# An antibody Fv against a DUF2635 protein, one mutant at a time

Let's begin with the surface our antibody covers. The target is a DUF2635 domain-containing protein from Burkholderiales, and the site is a helical stretch with its neighbouring loops. Leucine, tyrosine and histidine offer packing surface at one end of the stretch, while arginines and aspartates crowd the other. Every structure and binding effect we discuss is computed, not measured.

The target sequence: MKIKPAPGLKVRDPVTKQFIGDEHEADERDLYWHCRLRDGDVVPADSQEEPVDPVTSRNSGAKA

The starting design: VH: EVQLQQSGVELVRAGSSVKMSCKASGYTFTRSLINWVKQRPGQGLEWIGYNFFYFDYEAYNEKFKGKTTLTVDKSSSTAYMQLRSLTSEDSAVYFCARLDMSPGHPEVEYWGQGTTLTVSS VL: DIQMTQIPSSLSASLGDRVSISCRASQDLLDMANWYQQKPDGTIKLLIYFASRLQSGVPSRFSGSGSGTDYSLTISNLEQEDIATYFCQQHFFTYATFGGGTKLEIK

The predicted pose of the binder on its target:
């Protein structure tokens, strides 16, 4: 599936170690990516919904 | 409150098989990951494997691939672990742990009370 | 596979103390590290997930920190109920590993 970071967050790819863009291909069966989806750190790339409340999220720029 | 119900005590002979269950009660979930963990007396925790309940996907610790089979029954919200060709090394407490893996939900993880397996020679 | 080295293996402290337990991984976990408490009766619960996120219902005197290969659990204002064994865990890939555990006693 295509994913992007939630608004205001930066997320790393565990393979490349680089921050992902707005159209990153990820396998939702991969535990890392599924946990990022569960926790609201990433959202589907075509999402207009706000699944992560920005005031409750930490900046993950140095993480993932 | 969510509870995981595991069988209490299993006493079996070496060479046989056993199948344990881990059943959810008091909670309806749509997406779960079920971990299984072994703890020998006086020892630490050893990960066996998991089922990704929603995807019918399992992953195993290599040490346990030939020893174990992990299955799920979605209609009864029950996960199963079968251990085969039992030896005294399989005598342990076996825990299941259930995570809600639903997108946009905070992590919630619950552990069963454990199943005590004793393998007699 | 990823190795988890947990230090110390045992720890004795007084009520009200602040203690820390460390866990080192053999590779970068991208914060996919958890901390668990096992009470003397054998019951287990999650305290911390994703290195520093507190599970619901866990007292705020528990905190997690660290990144990369180095992670810590800190317990402030120790209480009698904190007598337990504590485990770190990684589950970054499809393979999970626990640290060796830290047995905490209150003197």
């Amino acid at each position: 599936m295509k994913i992007k970071p939630a608004p205001g967050l930066k997320v790393r790819d565990p393979v490349t170690k680089q921050f992902i863009g707005d159209e990153h291909e990820a396998d939702e069966r991969d535990l890392y990516w599924h946990c990022r989806l569960r926790d609201g750190d990433v959202v589907p790339a075509d999402s207009q919904e706000e699944p992560v409340d920005p005031v409750t999220s930490r900046n993950s720029g140095a993480k993932a | 409150e969510v509870q995981l119900q595991q069988s209490g005590v299993e006493l079996v002979r070496a060479g046989s098989s056993v199948k344990m269950s881990c059943k959810a009660s008091g909670y309806t979930f749509t997406r779960s990951l079920i971990n299984w963990v072994k703890q020998r007396p006086g020892q630490g925790l050893e990960w066996i494997g998991y089922n990704f309940f929603y995807f019918d996907y399992e992953a195993y610790n290599e040490k346990f691939k030939g020893k174990t089979t992990l299955t799920v029954d979605k209609s009864s919200s029950t996960a199963y672990m079968q251990l085969r060709s039992l030896t005294s090394e399989d005598s342990a407490v076996y825990f299941c742990a259930r995570l809600d893996m639903s997108p946009g939900h905070p992590e919630v993880e619950y552990w069963g009370q454990g199943t005590t397996l004793t393998v007699s020679s | 596979d990823i190795q988890m080295t947990q230090i110390p293996s045992s720890l004795s402290a007084s009520l009200g103390d602040r203690v820390s337990i460390s866990c080192r991984a053999s590779q970068d976990l991208l914060d996919m590290a958890n901390w668990y408490q096992q009470k003397p009766d054998g019951t287990i619960k999650l305290l911390i997930y994703f290195a520093s996120r507190l599970q619901s219902g866990v007292p705020s005197r528990f905190s997690g920190s660290g990144s990369g290969t180095d992670y810590s659990l800190t317990i402030s204002n120790l209480e009698q109920e904190d007598i337990a064994t504590y485990f770190c865990q990684q589950h970054f890939f499809t393979y999970a590993t626990f640290g060796g555990g830290t047995k905490l006693e209150i003197k």

Numbering runs sequentially along each chain, without an antibody scheme. I call binder residues heavy or light, and the others belong to the target.

At the start, the heavy chain meets target E28, R29, H34, L37 and R38. The light chain reaches from target R12 and P14 across the helix to D39 and D41. We compare each mutant with the working design, meaning the best one so far.

## Light Y49G and light F50Y

Per the model, light Y49G with light F50Y probably impairs recognition of the target severely. Light Y49, in the framework, only grazes target D39, while light F50 in CDR-L2 rests against R36. The mutant has no reliable placement, so we cannot say whether losing one ring or adding a hydroxyl to the other matters more.

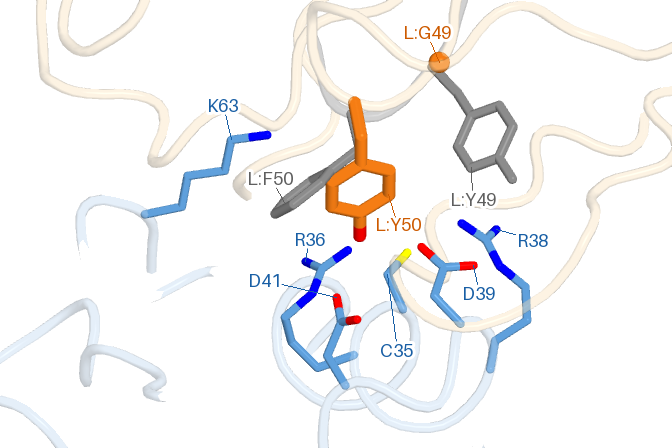
Light Y49G and F50Y near target R36 and D39, with old side chains gray, new ones orange and target residues blue. In every panel, a dashed line is a polar contact in that particular model; the description keeps to bonds found in a majority of the models.

## Heavy S102P and light F50E

For the mutant with heavy S102P and light F50E, predicted binding strength shrinks sharply. Heavy S102 in CDR-H3 just brushes target R38, and proline restricts the loop's backbone. Glutamate at light 50 might seem a natural partner for target R36, but it gives up the flat ring that arginine lies against. No dependable structure emerges to separate these effects.

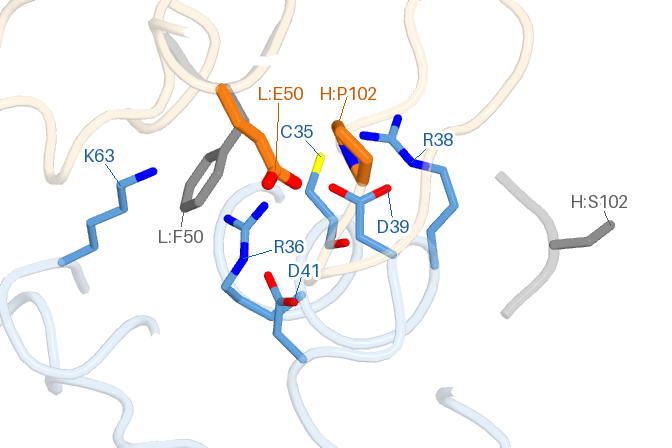
Heavy S102P and light F50E, with target R36, R38 and D39.

## Heavy S102V and light D28E

The change is heavy S102V plus light D28E, and the predicted hold on the target is much looser. Light D28 in CDR-L1 forms a salt bridge with target R12. Glutamate keeps the charge but lengthens the reach, while valine puts a branched, nonpolar group near target R38. Either could disturb the fit, but the new contacts are uncertain.

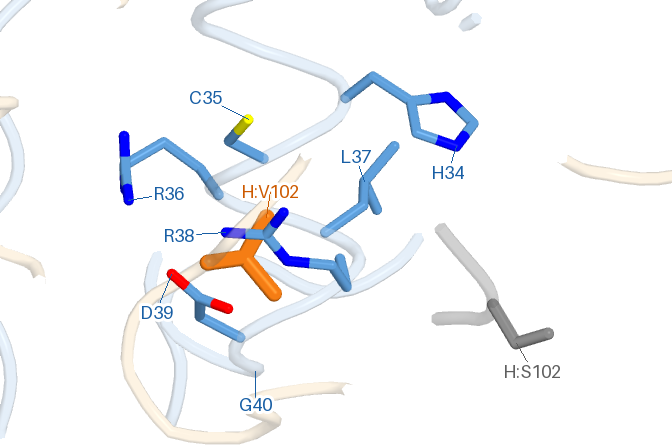
Heavy S102V beside the target stretch from H34 to G40.

## Heavy H105R

Heavy H105R probably leaves recognition intact, according to the model. This CDR-H3 residue makes a hydrogen bond with target R38, backbone to backbone, both before and after. A main-chain bond needs no particular side chain, which plausibly explains the tolerance. With nothing gained, histidine stays.

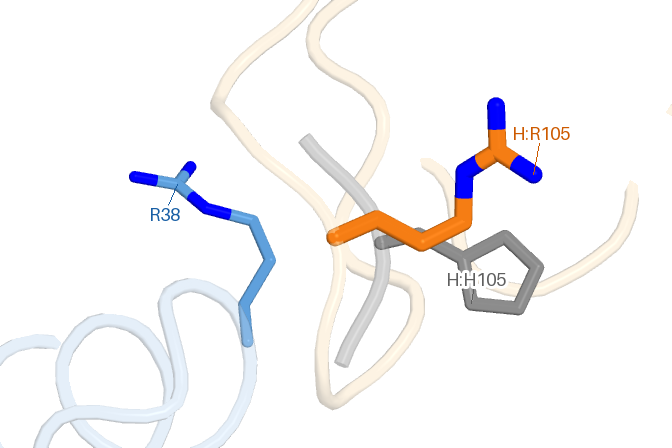
Heavy H105R next to target R38.

## Light R53V and light F92L

With light R53V and light F92L, computed binding strength falls steeply. Light R53 in CDR-L2 forms salt bridges with target D39 and D41, despite sitting near the positive R36. Light F92 in CDR-L3 lies against target P14. The mutant cannot be placed with confidence, but valine cannot form salt bridges, making their loss a reasonable suspect.

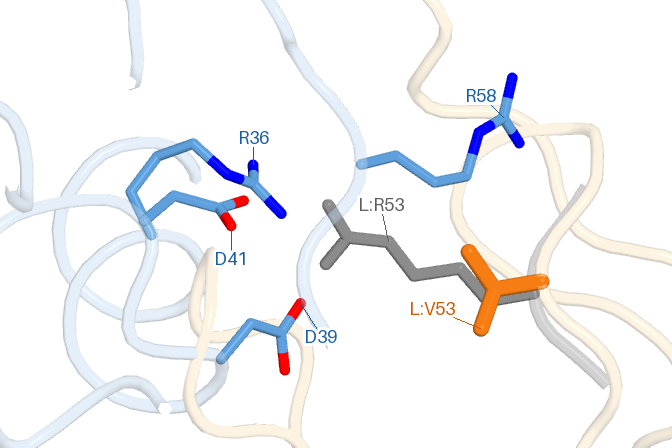
Light R53V among target R36, D39, D41 and R58.

## Light F93K

Now light F93K: the modelled hold is neither tighter nor looser. Phenylalanine and lysine at this CDR-L3 position both make only glancing contact with target L31, so there seems little to lose or gain here. We keep the starting design.

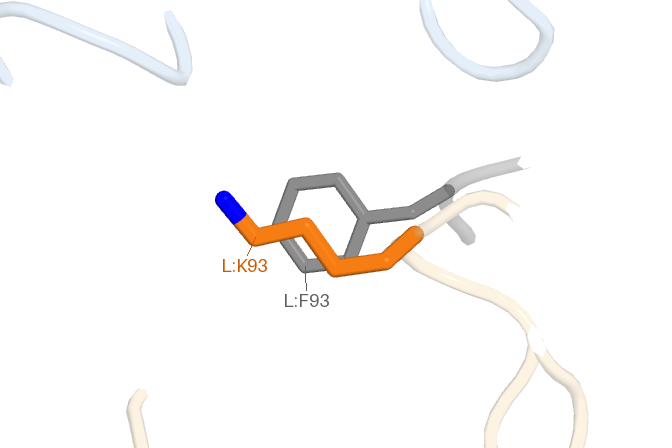
Light F93K, with no target residue near enough to be drawn.

## Heavy G104S and light R53F

The model suggests that heavy G104S with light R53F greatly impairs recognition. The backbone of heavy G104 hydrogen-bonds to the backbone of target L37 and R38, and serine may not suit the same loop shape. Phenylalanine at light 53 offers bulk but no charge for target D39 and D41. Without a trustworthy pose, both explanations remain inferences.

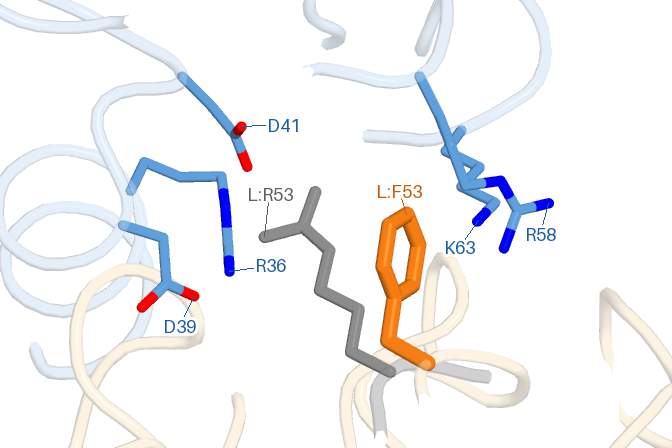
Light R53F with target R36, D39 and D41.

## Heavy P103Y and light F50E

For heavy P103Y with light F50E, expected binding strength drops a long way. Heavy P103 skims target L37 and R38, and tyrosine replaces its backbone constraint with a large side chain. Light 50 again loses the ring against target R36. The binding mode is unresolved, and since glutamate comes with a partner both times, we cannot blame it alone.

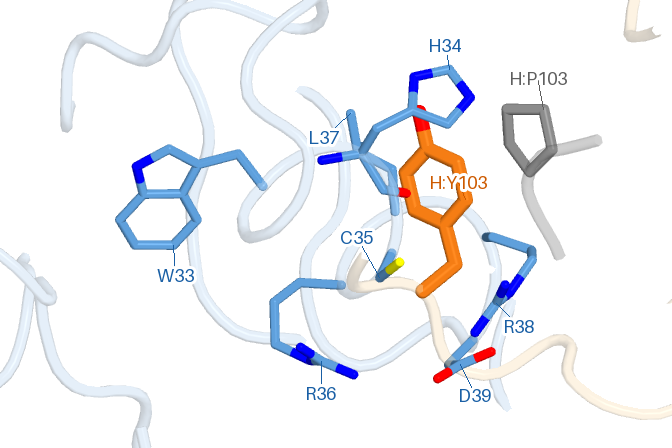
Heavy P103Y along the target helix, including L37 and R38.

## Heavy F55N and light Y49D

Make the substitutions heavy F55N and light Y49D, and the predicted hold loosens. Heavy F55 in CDR-H2 covers target E28, R29 and H34, and asparagine offers less surface to do so. Aspartate at light 49 may also repel the nearby target D39. No firm structure is available to check either idea.

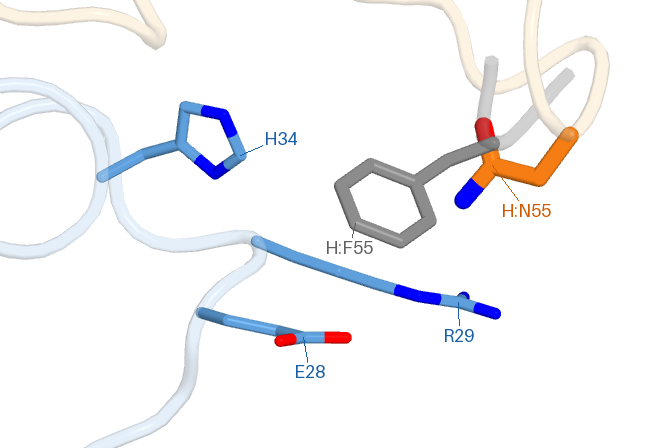
Heavy F55N facing target E28, R29 and H34.

## Heavy M101S and light R53Y

Per the model, heavy M101S with light R53Y probably damages recognition badly. Heavy M101 in CDR-H3 nestles against target H34 and R38, with a backbone hydrogen bond to H34. Serine is probably too small to fill that space, and tyrosine cannot replace the salt bridges of light R53. Where this mutant would sit is unclear.

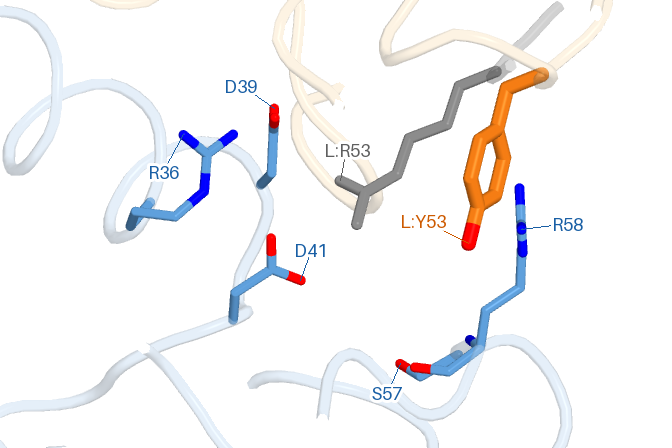
Light R53Y near target D39, D41 and R58.

## Heavy M101L

For the heavy M101L mutant, predicted binding strength grows. Methionine touches target H34 and R38, whereas leucine packs against L31 and H34 and gives up the backbone hydrogen bond to H34.

Notice that the binder also shifts on the target. Heavy L33 and heavy L99 now reach target L31, and heavy D100 gains a backbone hydrogen bond to R38. In exchange, heavy F55 leaves target R29, and heavy G104 loses its backbone bonds to L37 and R38. My reading is that the shorter, branched side chain lets a hydrophobic cluster close around target L31, outweighing those losses. This becomes the working design.

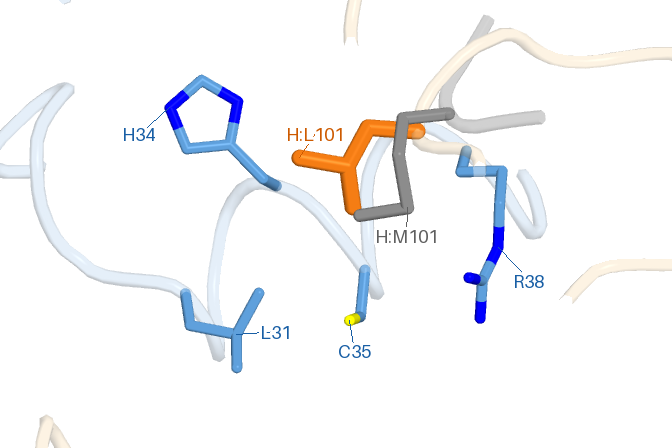
Heavy M101L with target L31, H34, C35 and R38.

## Light Y49H and light R53H

The change is light Y49H plus light R53H, and the computed hold is far looser. Light Y49 lies at the fringe of target R38 and D39, while light R53 still bridges to D39 and D41. Histidine is shorter than arginine and mostly neutral, so it is probably a poor stand-in, although the mutant gives no reliable contacts to inspect.

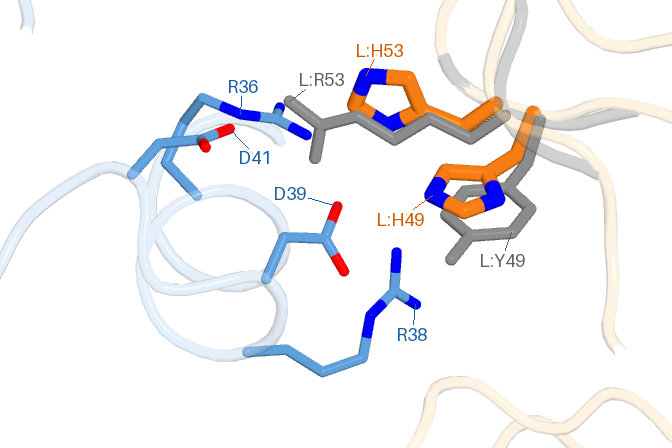
Light Y49H and R53H beside target R36, R38, D39 and D41.

## Heavy S102W and light R53D

Heavy S102W with light R53D probably weakens recognition drastically, the model says. Tryptophan brings a bulky ring where serine hardly meets target R38. Aspartate reverses the charge facing target D39 and D41, so attraction plausibly turns into repulsion. With no settled pose, we cannot divide the loss between them.

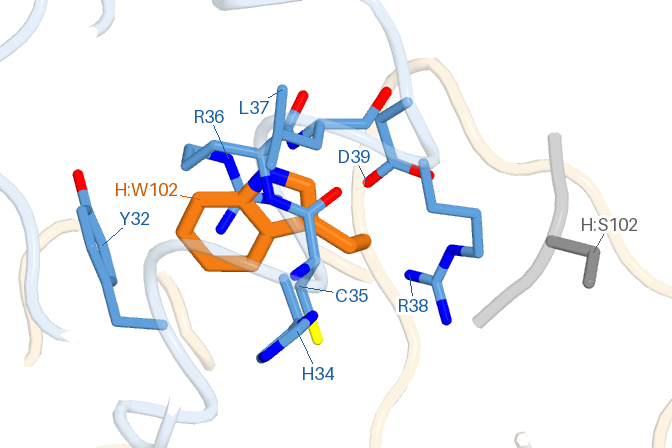
Heavy S102W near target H34, L37 and R38.

## Light F50Q and light R53H

For light F50Q with light R53H, modelled binding strength shrinks greatly. CDR-L2 gives up both its ring against target R36 and its full positive charge beside D39 and D41. Two polar replacements apparently cannot compensate, though their own contacts remain undetermined.

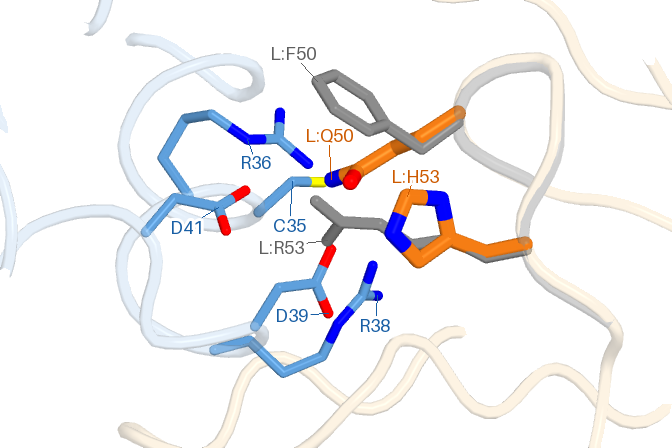
Light F50Q and R53H with target R36, D39 and D41.

## Heavy F52W and light F92L

Make the substitutions heavy F52W and light F92L, and the predicted hold tightens. In CDR-H2, heavy F52 packs only against target H34, while the larger tryptophan spans R29, L31 and H34. Leucine at light 92 keeps target P14 and adds Y32. Elsewhere, heavy F55 regains target R29, and light H91 loses L31.

Both new side chains broaden their packing, so neither gets sole credit. Recall that light F92L also appears in the much weaker pairing with light R53V. That points suspicion toward the lost arginine, although the backgrounds differ. Both substitutions join heavy M101L in the working design.

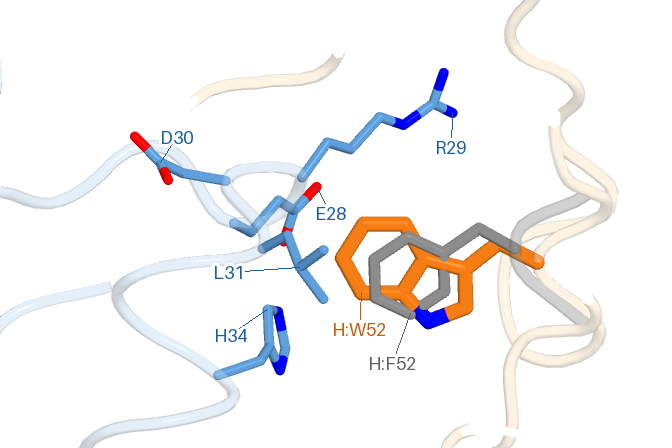
Heavy F52W against target R29, L31 and H34.

## Heavy G104P and heavy P106S

According to the model, heavy G104P with heavy P106S probably impairs recognition severely. Neither CDR-H3 position has a steady target contact in the working design. The new proline leans on target R38, and the serine makes a backbone hydrogen bond to it. Heavy H105 gains packing and a backbone hydrogen bond with target D39, and heavy E107 gains a salt bridge with R38.

Meanwhile, heavy L99 leaves target L31, heavy D100 loses its backbone bond to R38, and heavy V108 stops packing against R38. Moving a proline may reshape the loop at the expense of more valuable interactions. New contacts alone do not make a better design.

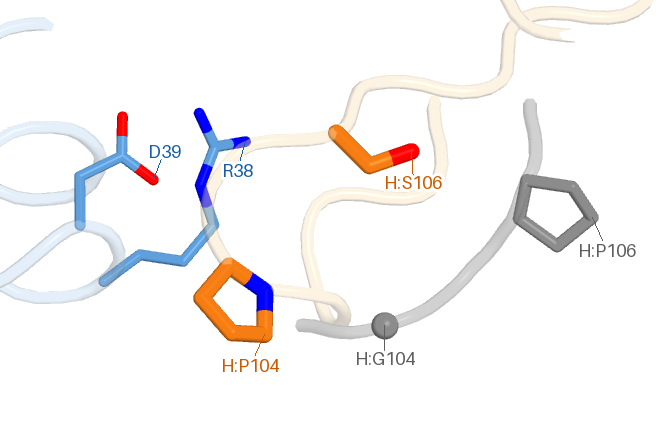
Heavy G104P and P106S beside target R38 and D39.

## Heavy L33I

For the heavy L33I mutant, predicted binding strength persists at about the same level. Either isomer at this CDR-H1 position packs against target L31. Heavy L101 loses its own contact with target L31, apparently at little net cost. The working design keeps leucine.

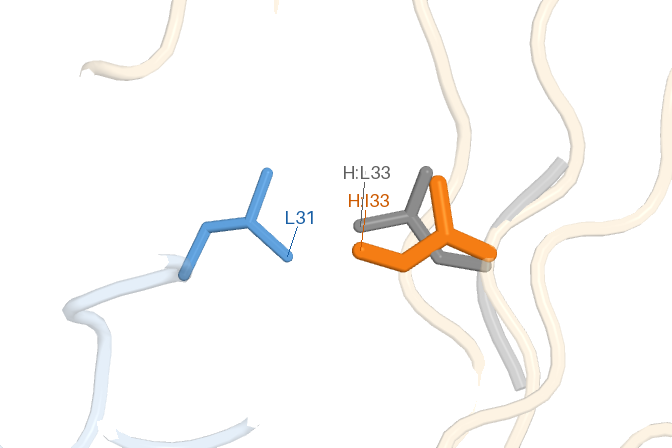
Heavy L33I next to target L31.

## Heavy E107W and light L30D

The change is heavy E107W plus light L30D, and the expected hold is much looser. Heavy E107 has no persistent contact in the working design, but light L30 in CDR-L1 fits against target R12, P14, K17 and Y32. Aspartate might complement the positive charges, yet it sacrifices nonpolar packing. That loss is a plausible cause, though the pose is uncertain and tryptophan may contribute.

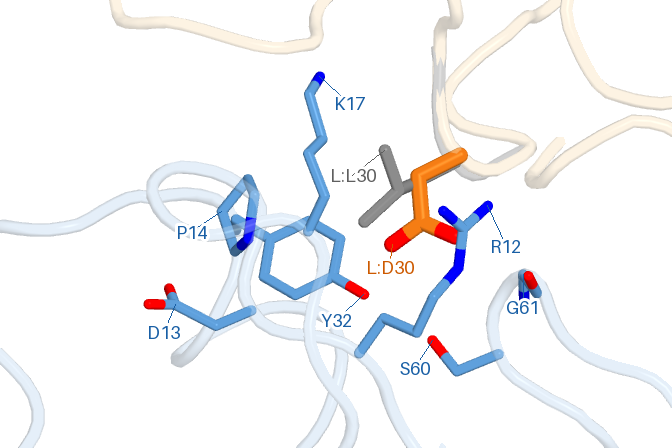
Light L30D among target R12, P14, K17 and Y32.

## The final design and what the target wants

The best design overall carries heavy M101L, heavy F52W and light F92L. It is predicted to bind far better than the start, with moderate confidence in the modelled interface.

Its sequence: VH: EVQLQQSGVELVRAGSSVKMSCKASGYTFTRSLINWVKQRPGQGLEWIGYNWFYFDYEAYNEKFKGKTTLTVDKSSSTAYMQLRSLTSEDSAVYFCARLDLSPGHPEVEYWGQGTTLTVSS VL: DIQMTQIPSSLSASLGDRVSISCRASQDLLDMANWYQQKPDGTIKLLIYFASRLQSGVPSRFSGSGSGTDYSLTISNLEQEDIATYFCQQHLFTYATFGGGTKLEIK

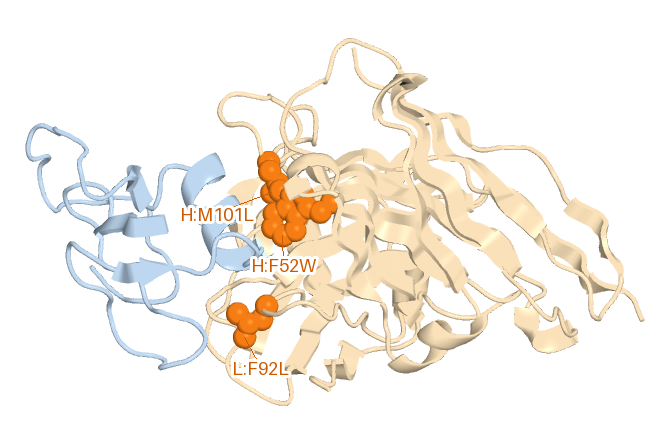
The whole final complex, with the target pale blue, the binder pale orange, and heavy M101L, heavy F52W and light F92L as orange spheres.

So what do the predictions favor? Around target L31 and H34, they favor close hydrophobic packing: aliphatic side chains at heavy 33, 99 and 101, and aromatic rings at heavy 52 and 55 that extend to target R29. Leucine at heavy 101 is the only gain isolated by a single substitution. Tryptophan at heavy 52 and leucine at light 92 are supported as a pair.

Around target P14 and Y32, they favor nonpolar side chains at light 30, 32 and 92, with light D28 alongside to pair with target R12. At the charged end of the helix, they favor keeping light F50 against target R36 and light R53 opposite D39 and D41. Every mutant altering either light 50 or light 53 fares far worse, although each carries a second substitution.

Heavy 105 tolerates arginine, light 93 lysine and heavy 33 isoleucine, without predicted benefit. The things to avoid appear to be removing the positive charge at light 53, trading packing side chains for small or polar ones, and rearranging the glycine and prolines of CDR-H3, the loop that meets target R38.